User: The target is the sulfurtransferase complex subunit TusB from Thalassotalea.

Target sequence: MLHIIRQSPFQQDISHELACLLTSHDEVVLIDDGVYFCQCLHLQLLLDKSKTVYLVQEHAQARGISAAKGTLGITFDELSTLILEANKTLTWQT

Starting minibinder: SKERREFRNFLKNGIEEFIKEDPEAEEVRKEMEELVEEMVDAVFNGGMPPIDFLQQVAGKVSPKVKKFMKFLLPKLLRAYQ

Computed backbone of the complex, before any changes:
């Protein structure tokens, strides 16, 4: 499953709920305000529990956020492929 | 509604832009138009995010229509901040 995180952990921190749902085959992508996970210590839970944590570079750059260690930076084109080729997605937004 | 009409027009313009870049996509114009109408209905009648709609139908469409969906996704992401 691909988990699409659009909400900031500083507005609502879903890291523990998400960590309970994650399997080692699941992936996470940080988009929009979800890129603020790069500034949250709880990002490590997602890194430990998932196969890959992706970061959309344009959304991080627009917010002045540096990529966190362990995340894999991707473009919009790579994001489109990731979403359309996923078996199933779950979007986390407020 | 105004938002529904504007969204439909945005997506229809996307069809014309895509065909301009990939003229062979004319073969599937009708399928792309049907996808647009289904997406407008899913978003405005069903409250479904456009991204989730595209993911759900990605396995049911031809490769040319899937290429159109890849063309649309970045535009949808920019339109929804």
């Amino acid at each position: 499953m691909l988990h699409i995180i659009r909400q900031s952990p500083f507005q609502q921190d879903i890291s523990h709920e998400l960590a309970c749902l994650l399997t080692s085959h699941d992936e996470v992508v940080l988009i929009d305000d979800g890129v603020y996970f790069c500034q949250c210590l709880h990002l490590q839970l997602l890194l430990d529990k998932s196969k890959t944590v992706y970061l959309v570079q344009e959304h991080a750059q627009a917010r002045g956020i540096s990529a966190a260690k362990g995340t894999l930076g991707i473009t919009f084109d790579e994001l489109s492929t990731l979403i359309l080729e996923a078996n199933k997605t779950l979007t986390w937004q407020t | 509604s105004k938002e529904r009409r504007e969204f439909r027009n945005f997506l229809k313009n996307g069809i014309e832009e895509f065909i301009k870049e990939d003229p062979e996509a004319e073969e599937v114009r009708k399928e792309m138009e049907e996808l647009v109408e289904e997406m407008v209905d899913a978003v405005f009648n069903g409250g479904m995010p456009p991204i989730d709609f595209l993911q759900q139908v990605a396995g049911k469409v031809s490769p040319k229509v899937k290429k159109f969906m890849k063309f649309l996704l970045p535009k949808l992401l920019r339109a929804y901040q």

All structures and outcomes here come from comparing computed predictions, not from measurement. What does E34K do to the binder?

Expert: Predicted binding stays about the same. Neither version of this helix 2 position gives the binder a reliable placement on the target, and the start remains the working design.

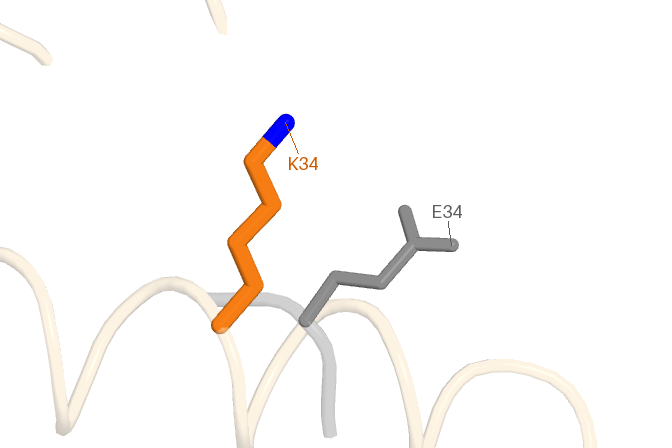
E34K, with the old side chain gray and the new one orange; target residues, blue in close-ups, are too distant to appear. Here and below, any dashes link polar atoms that lie close in one sampled model; the text goes by what most predictions agree on, which may be fewer bonds.

User: What about D52N, in helix 3?

Expert: Computed binding goes down. The change removes a negative charge, but with both complexes uncertain, no contact explains the loss.

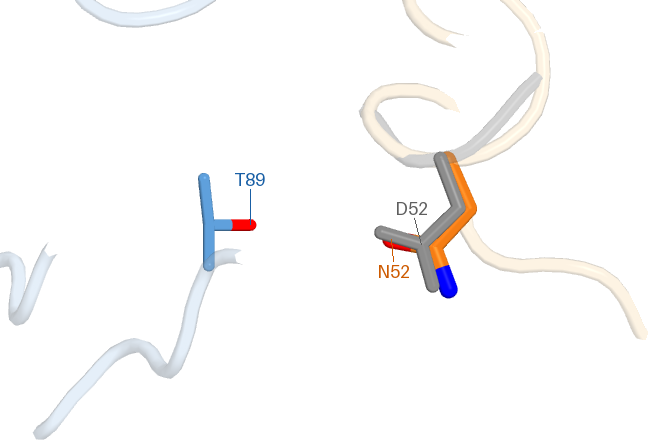
D52N near target T89, with the old binder laid onto the new pose.

User: And K70I, in helix 4?

Expert: It is predicted to impair binding. A branched hydrophobic side chain replaces a flexible, charged one, and the binder still has no dependable position to interpret.

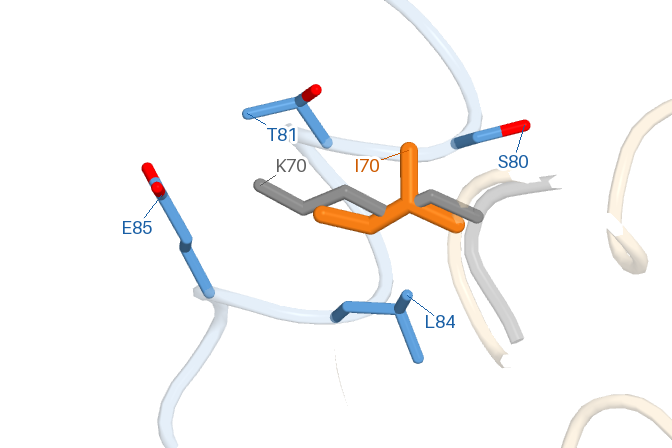
K70I beside target S80, T81, L84 and E85.

User: How does K20A+L54N+L77F fare?

Expert: The modelled interface improves, and this mutant becomes the working design. The binder now settles with its helix 4 residue F77 against target F76, L79, S80 and I83, a largely hydrophobic helical patch suited to an aromatic ring. Binder N54 only grazes target L84, and A20 makes no lasting contact. F77 looks the likeliest contributor, though this mutant does not isolate it.

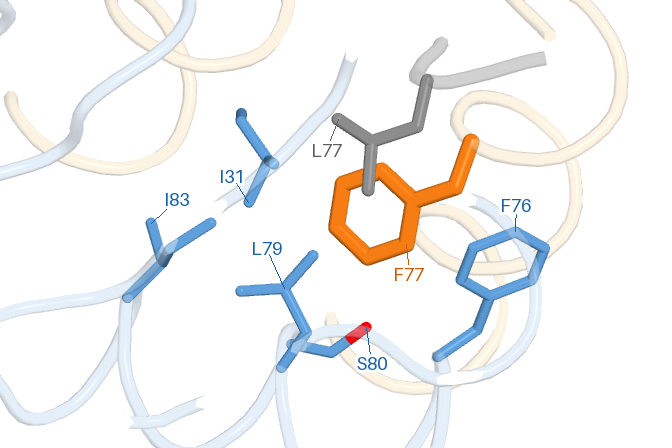
L77F among target I31, F76, L79, S80 and I83.

User: What happens with P49D?

Expert: Predicted binding is stronger, so the change is kept. In the binder loop before helix 3, proline has no stable partner, whereas aspartate forms a salt bridge with target R6, plausibly anchoring the loop. Binder Y80 also gains contact with target R6 and a backbone hydrogen bond to target R63, while binder Q81 meets target A62.

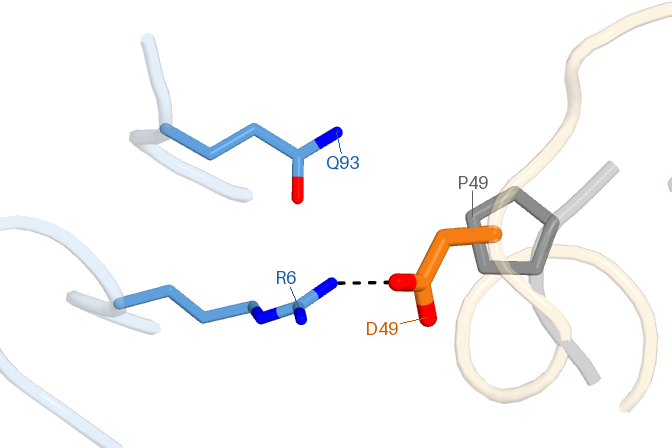
P49D with target R6 and Q93.

User: And D49P+F77L+Y80F?

Expert: The modelled interface deteriorates. Binder P49 rests against target T91 and Q93 but cannot form the R6 salt bridge. L77 loses target S80 and a backbone hydrogen bond to H59, while F80 keeps target R6 but loses D32 and R63. Any of these could matter, and none of the changes is kept.

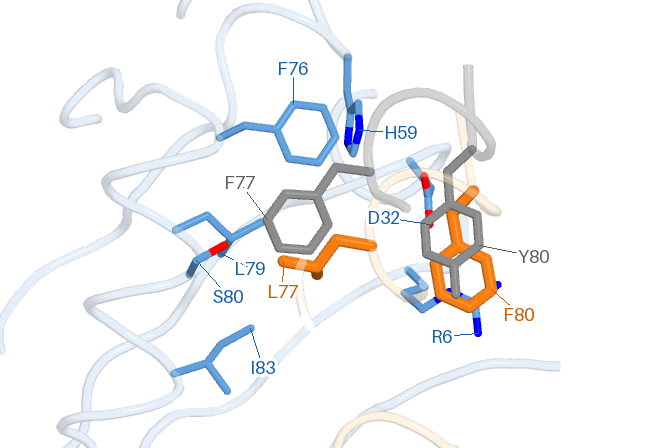
F77L+Y80F with target residues including R6, D32, H59 and F76.

User: What does F77L do alone?

Expert: Computed binding goes down sharply, and the binder no longer docks convincingly. Leucine is hydrophobic too, so the ring's size and flat shape probably matter against target F76, L79, S80 and I83. The loss exceeds that of the preceding mutant, which includes this change, so the effects do not appear simply to add.

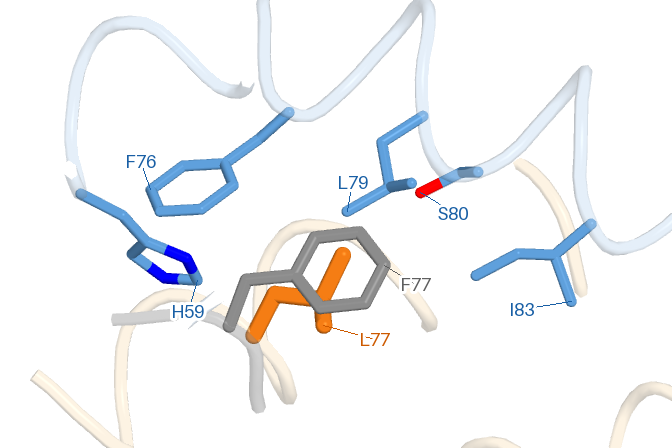
F77L beside target H59, F76, L79, S80 and I83.

User: How about Y80K?

Expert: Predicted binding is weaker. The helix 4 tyrosine lies against target R6 and D32 and makes a backbone hydrogen bond to R63, while lysine holds none of these. Its positive charge may also be unwelcome near the arginine.

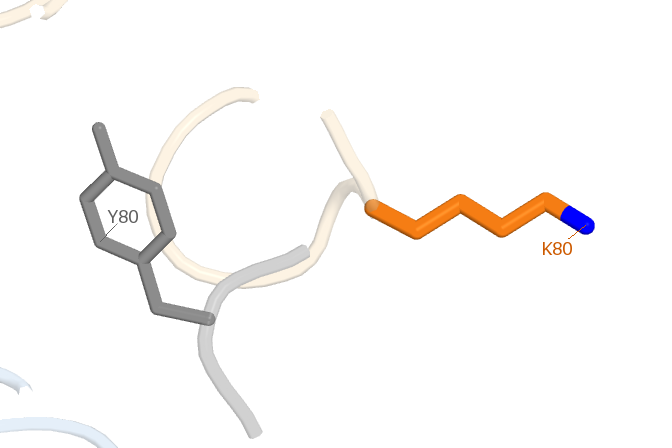
Y80K, with the old binder laid onto the new pose and no target residue close enough to draw.

User: What comes of D52L?

Expert: The modelled interface deteriorates badly. Binder D52 hydrogen-bonds to target T91, which a leucine side chain cannot do, and the whole placement becomes uncertain. This spot beside a target strand seems to need a polar partner.

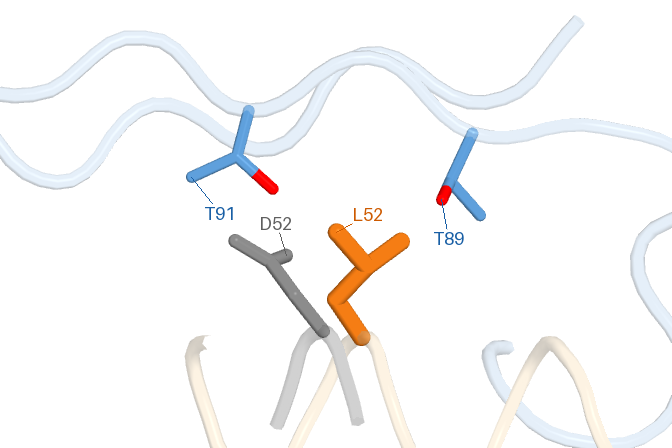
D52L next to target T89 and T91.

User: And Y80Q?

Expert: This change is predicted to impair binding. Glutamine only brushes target R6, losing the tyrosine's contacts with D32 and R63. Binder helix 4 gains contacts elsewhere, but helix 3 loses its hold on target I83, A86 and T91, suggesting that the effect spreads across the interface.

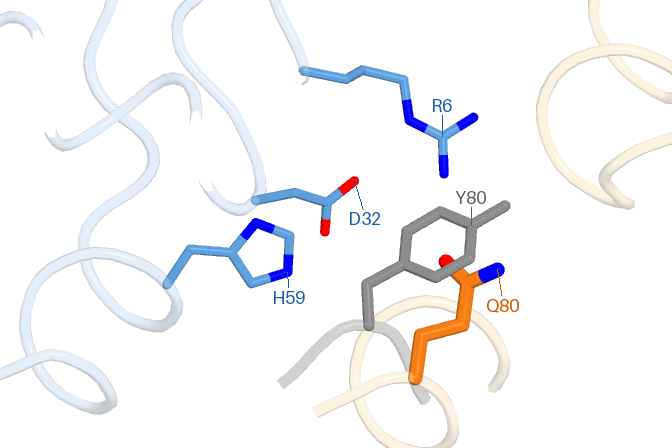
Y80Q with target R6, D32 and H59.

User: What about D49S+I51V+A58Q+F77Y?

Expert: Predicted binding is far weaker, with no trustworthy docking left. Every change alters a contact: binder D49 with target R6, I51 with target I83, A58 with target L84, and F77 with the hydrophobic patch. Their shares of the loss cannot be separated here.

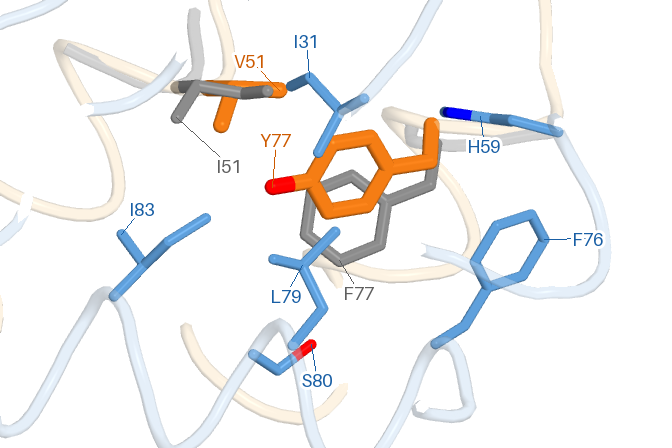
I51V+F77Y laid onto the earlier design's pose, near target residues including I31, F76 and I83.

User: And F77Y by itself?

Expert: Computed binding drops steeply. One added hydroxyl is enough to unsettle the binder's placement. A likely reason is the cost of burying a polar group against target F76, L79 and I83, where phenylalanine offers only a nonpolar ring.

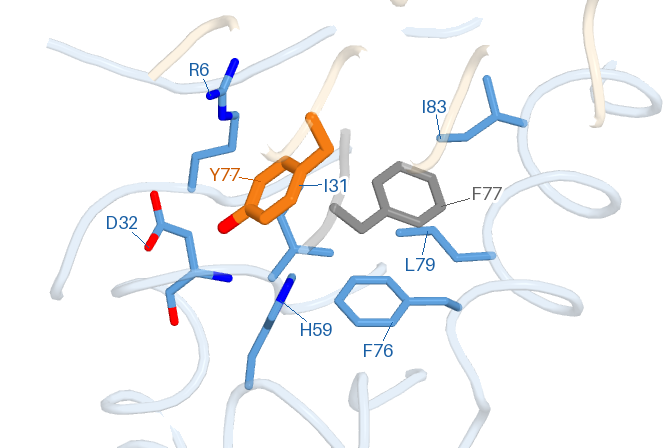
F77Y among target residues including I31, F76, L79 and I83.

User: What does D52E do?

Expert: It weakens predicted binding. Glutamate keeps the charge but loses the hydrogen bond to target T91 and finds no consistent substitute. Binder Q81 also leaves target E58. Aspartate's shorter reach apparently matters, so charge alone is not enough.

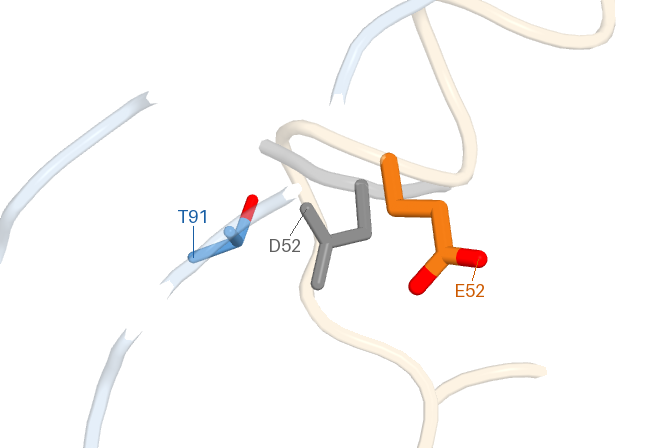
D52E beside target T91.

User: How does Y80N turn out?

Expert: The modelled interface deteriorates. Asparagine still touches target D32 but gives up R6 and R63, and binder Q81 loses target A62. Together with the lysine and glutamine mutants, this suggests that binder position 80 favors a large ring.

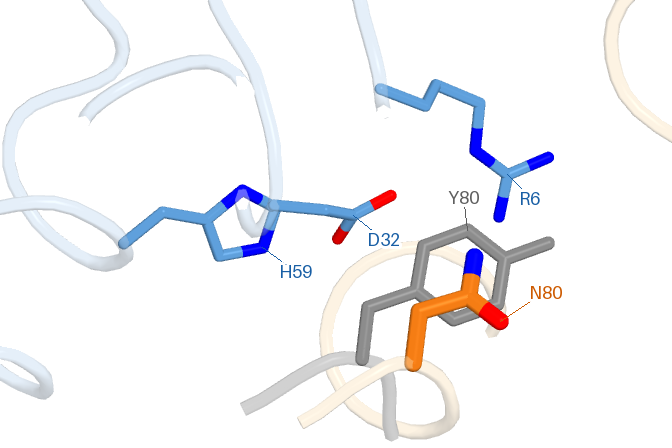
Y80N with target R6, D32 and H59.

User: What about G14L+M39L+Q56E+P63A?

Expert: Predicted binding is much stronger, and this becomes the working design. The changes sit in binder helices 1, 2, 3 and 4 respectively, and none of these positions steadily touches the target before or after. Helix 3 nevertheless changes partners: I51 moves from target I83 to R6 and I31, D52 trades target T91 for a salt bridge with R6, and Q55 loses its bond to the backbone of target A86.

Leucine and alanine generally favor helices more than glycine and proline do, so the fold may present its binding face better. That is an inference, and no single change can take the credit.

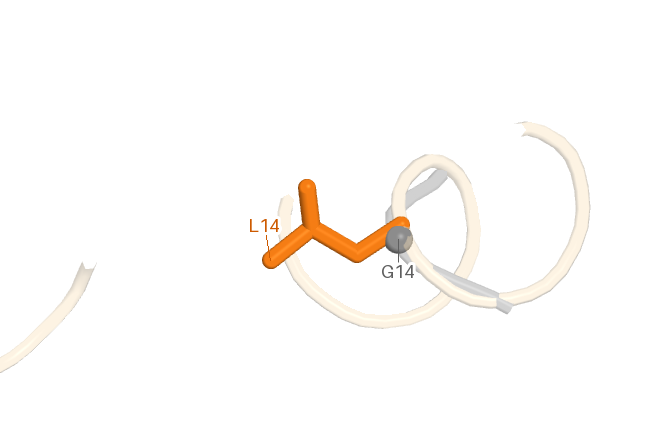
G14L, with the old binder laid onto the new pose and no target residue within drawing range.

User: And Y80F on that background?

Expert: Computed binding goes up, and the change is carried forward. In the working design, Y80 by now lacks a persistent target contact, and F80 has none either. The ring stays and the hydroxyl goes, but the contacts do not explain the gain.

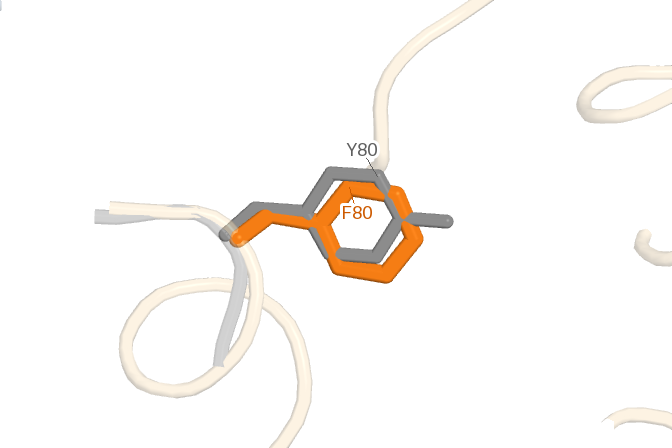
Y80F, with no target residue near enough to show.

User: What happens with D49P+M69L+F77L+A79S?

Expert: The modelled interface deteriorates greatly. Binder P49 only skims target R6, L69 retains little of methionine's contact with target L84, and L77 loses target S80. Binder position 79 stays out of contact. The binder shifts, and its D52 leaves target R6 for T89 and T91. Losing the charge pairing with R6 along with the F77 ring is a plausible cause, though neither is isolated.

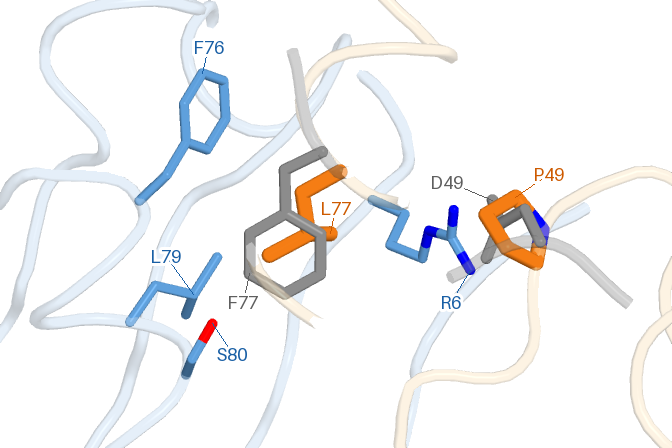
D49P+F77L with target R6, F76, L79 and S80.

User: And D49Q+F77Y+R78H?

Expert: This mutant is predicted to impair binding severely. Binder Q49 loses the salt bridge to target R6, and H78 loses the one to target E58 while staying against F76. Binder Q55 also parts from target I4, I83 and T89. Y77 keeps the ring's contacts here, so the lost charge pairs may matter, although F77Y alone is damaging in the earlier background.

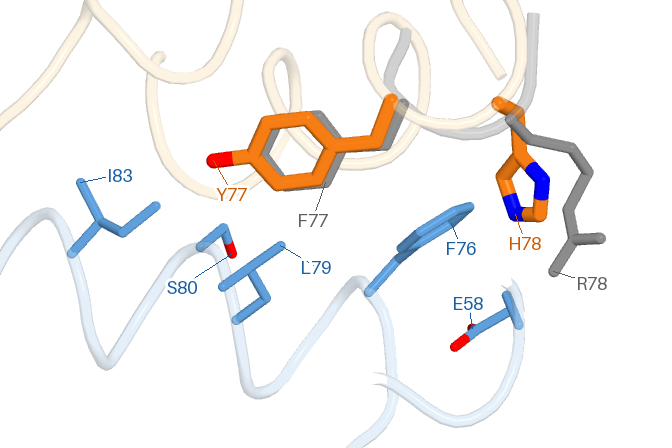
F77Y+R78H beside target E58, F76, L79, S80 and I83.

User: Which design is best overall, and what does this target want?

Expert: The best carries G14L+K20A+M39L+P49D+L54N+Q56E+P63A+L77F+Y80F. Its predicted binding is far stronger than the start's, and its interface is confidently modelled.

Final sequence: SKERREFRNFLKNLIEEFIAEDPEAEEVRKEMEELVEELVDAVFNGGMDPIDFNQEVAGKVSAKVKKFMKFLLPKLFRAFQ

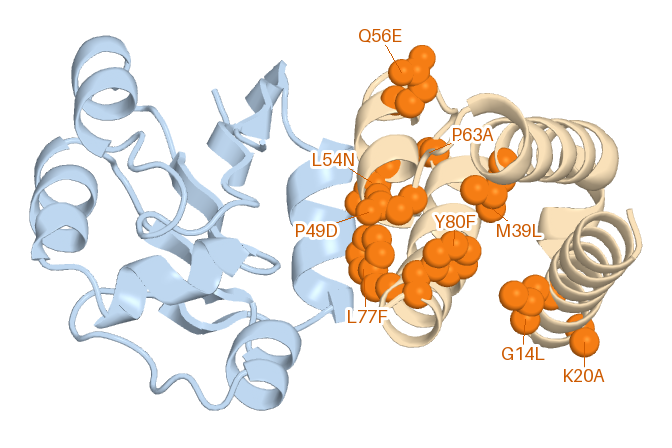
The whole final complex, with the target pale blue, the binder pale orange and side chains that differ from the start as orange spheres.

The predictions favor phenylalanine at binder position 77, against target F76, L79 and S80, and aspartates at 49 and 52, paired with target R6. Between the aspartates, hydrophobic I51 lies against target R6 and I31.

Other contacts are modelled but not tested singly in this pose. Binder A58, M69 and L73 cover target L84 with nonpolar side chains. Positively charged binder K66 and K70 pair with target E85, as R78 does with target E58. The binder's amides supply hydrogen bonds, N54 to the backbone of target S80 and Q55 to target T89 and T91. Outside direct contact, the predictions favor binder F80 and, as a group, L14, L39, E56 and A63.

In the binder, they argue against leucine or tyrosine at 77, a longer or uncharged side chain at 52, giving up the charge at 49, and lysine, glutamine or asparagine at 80.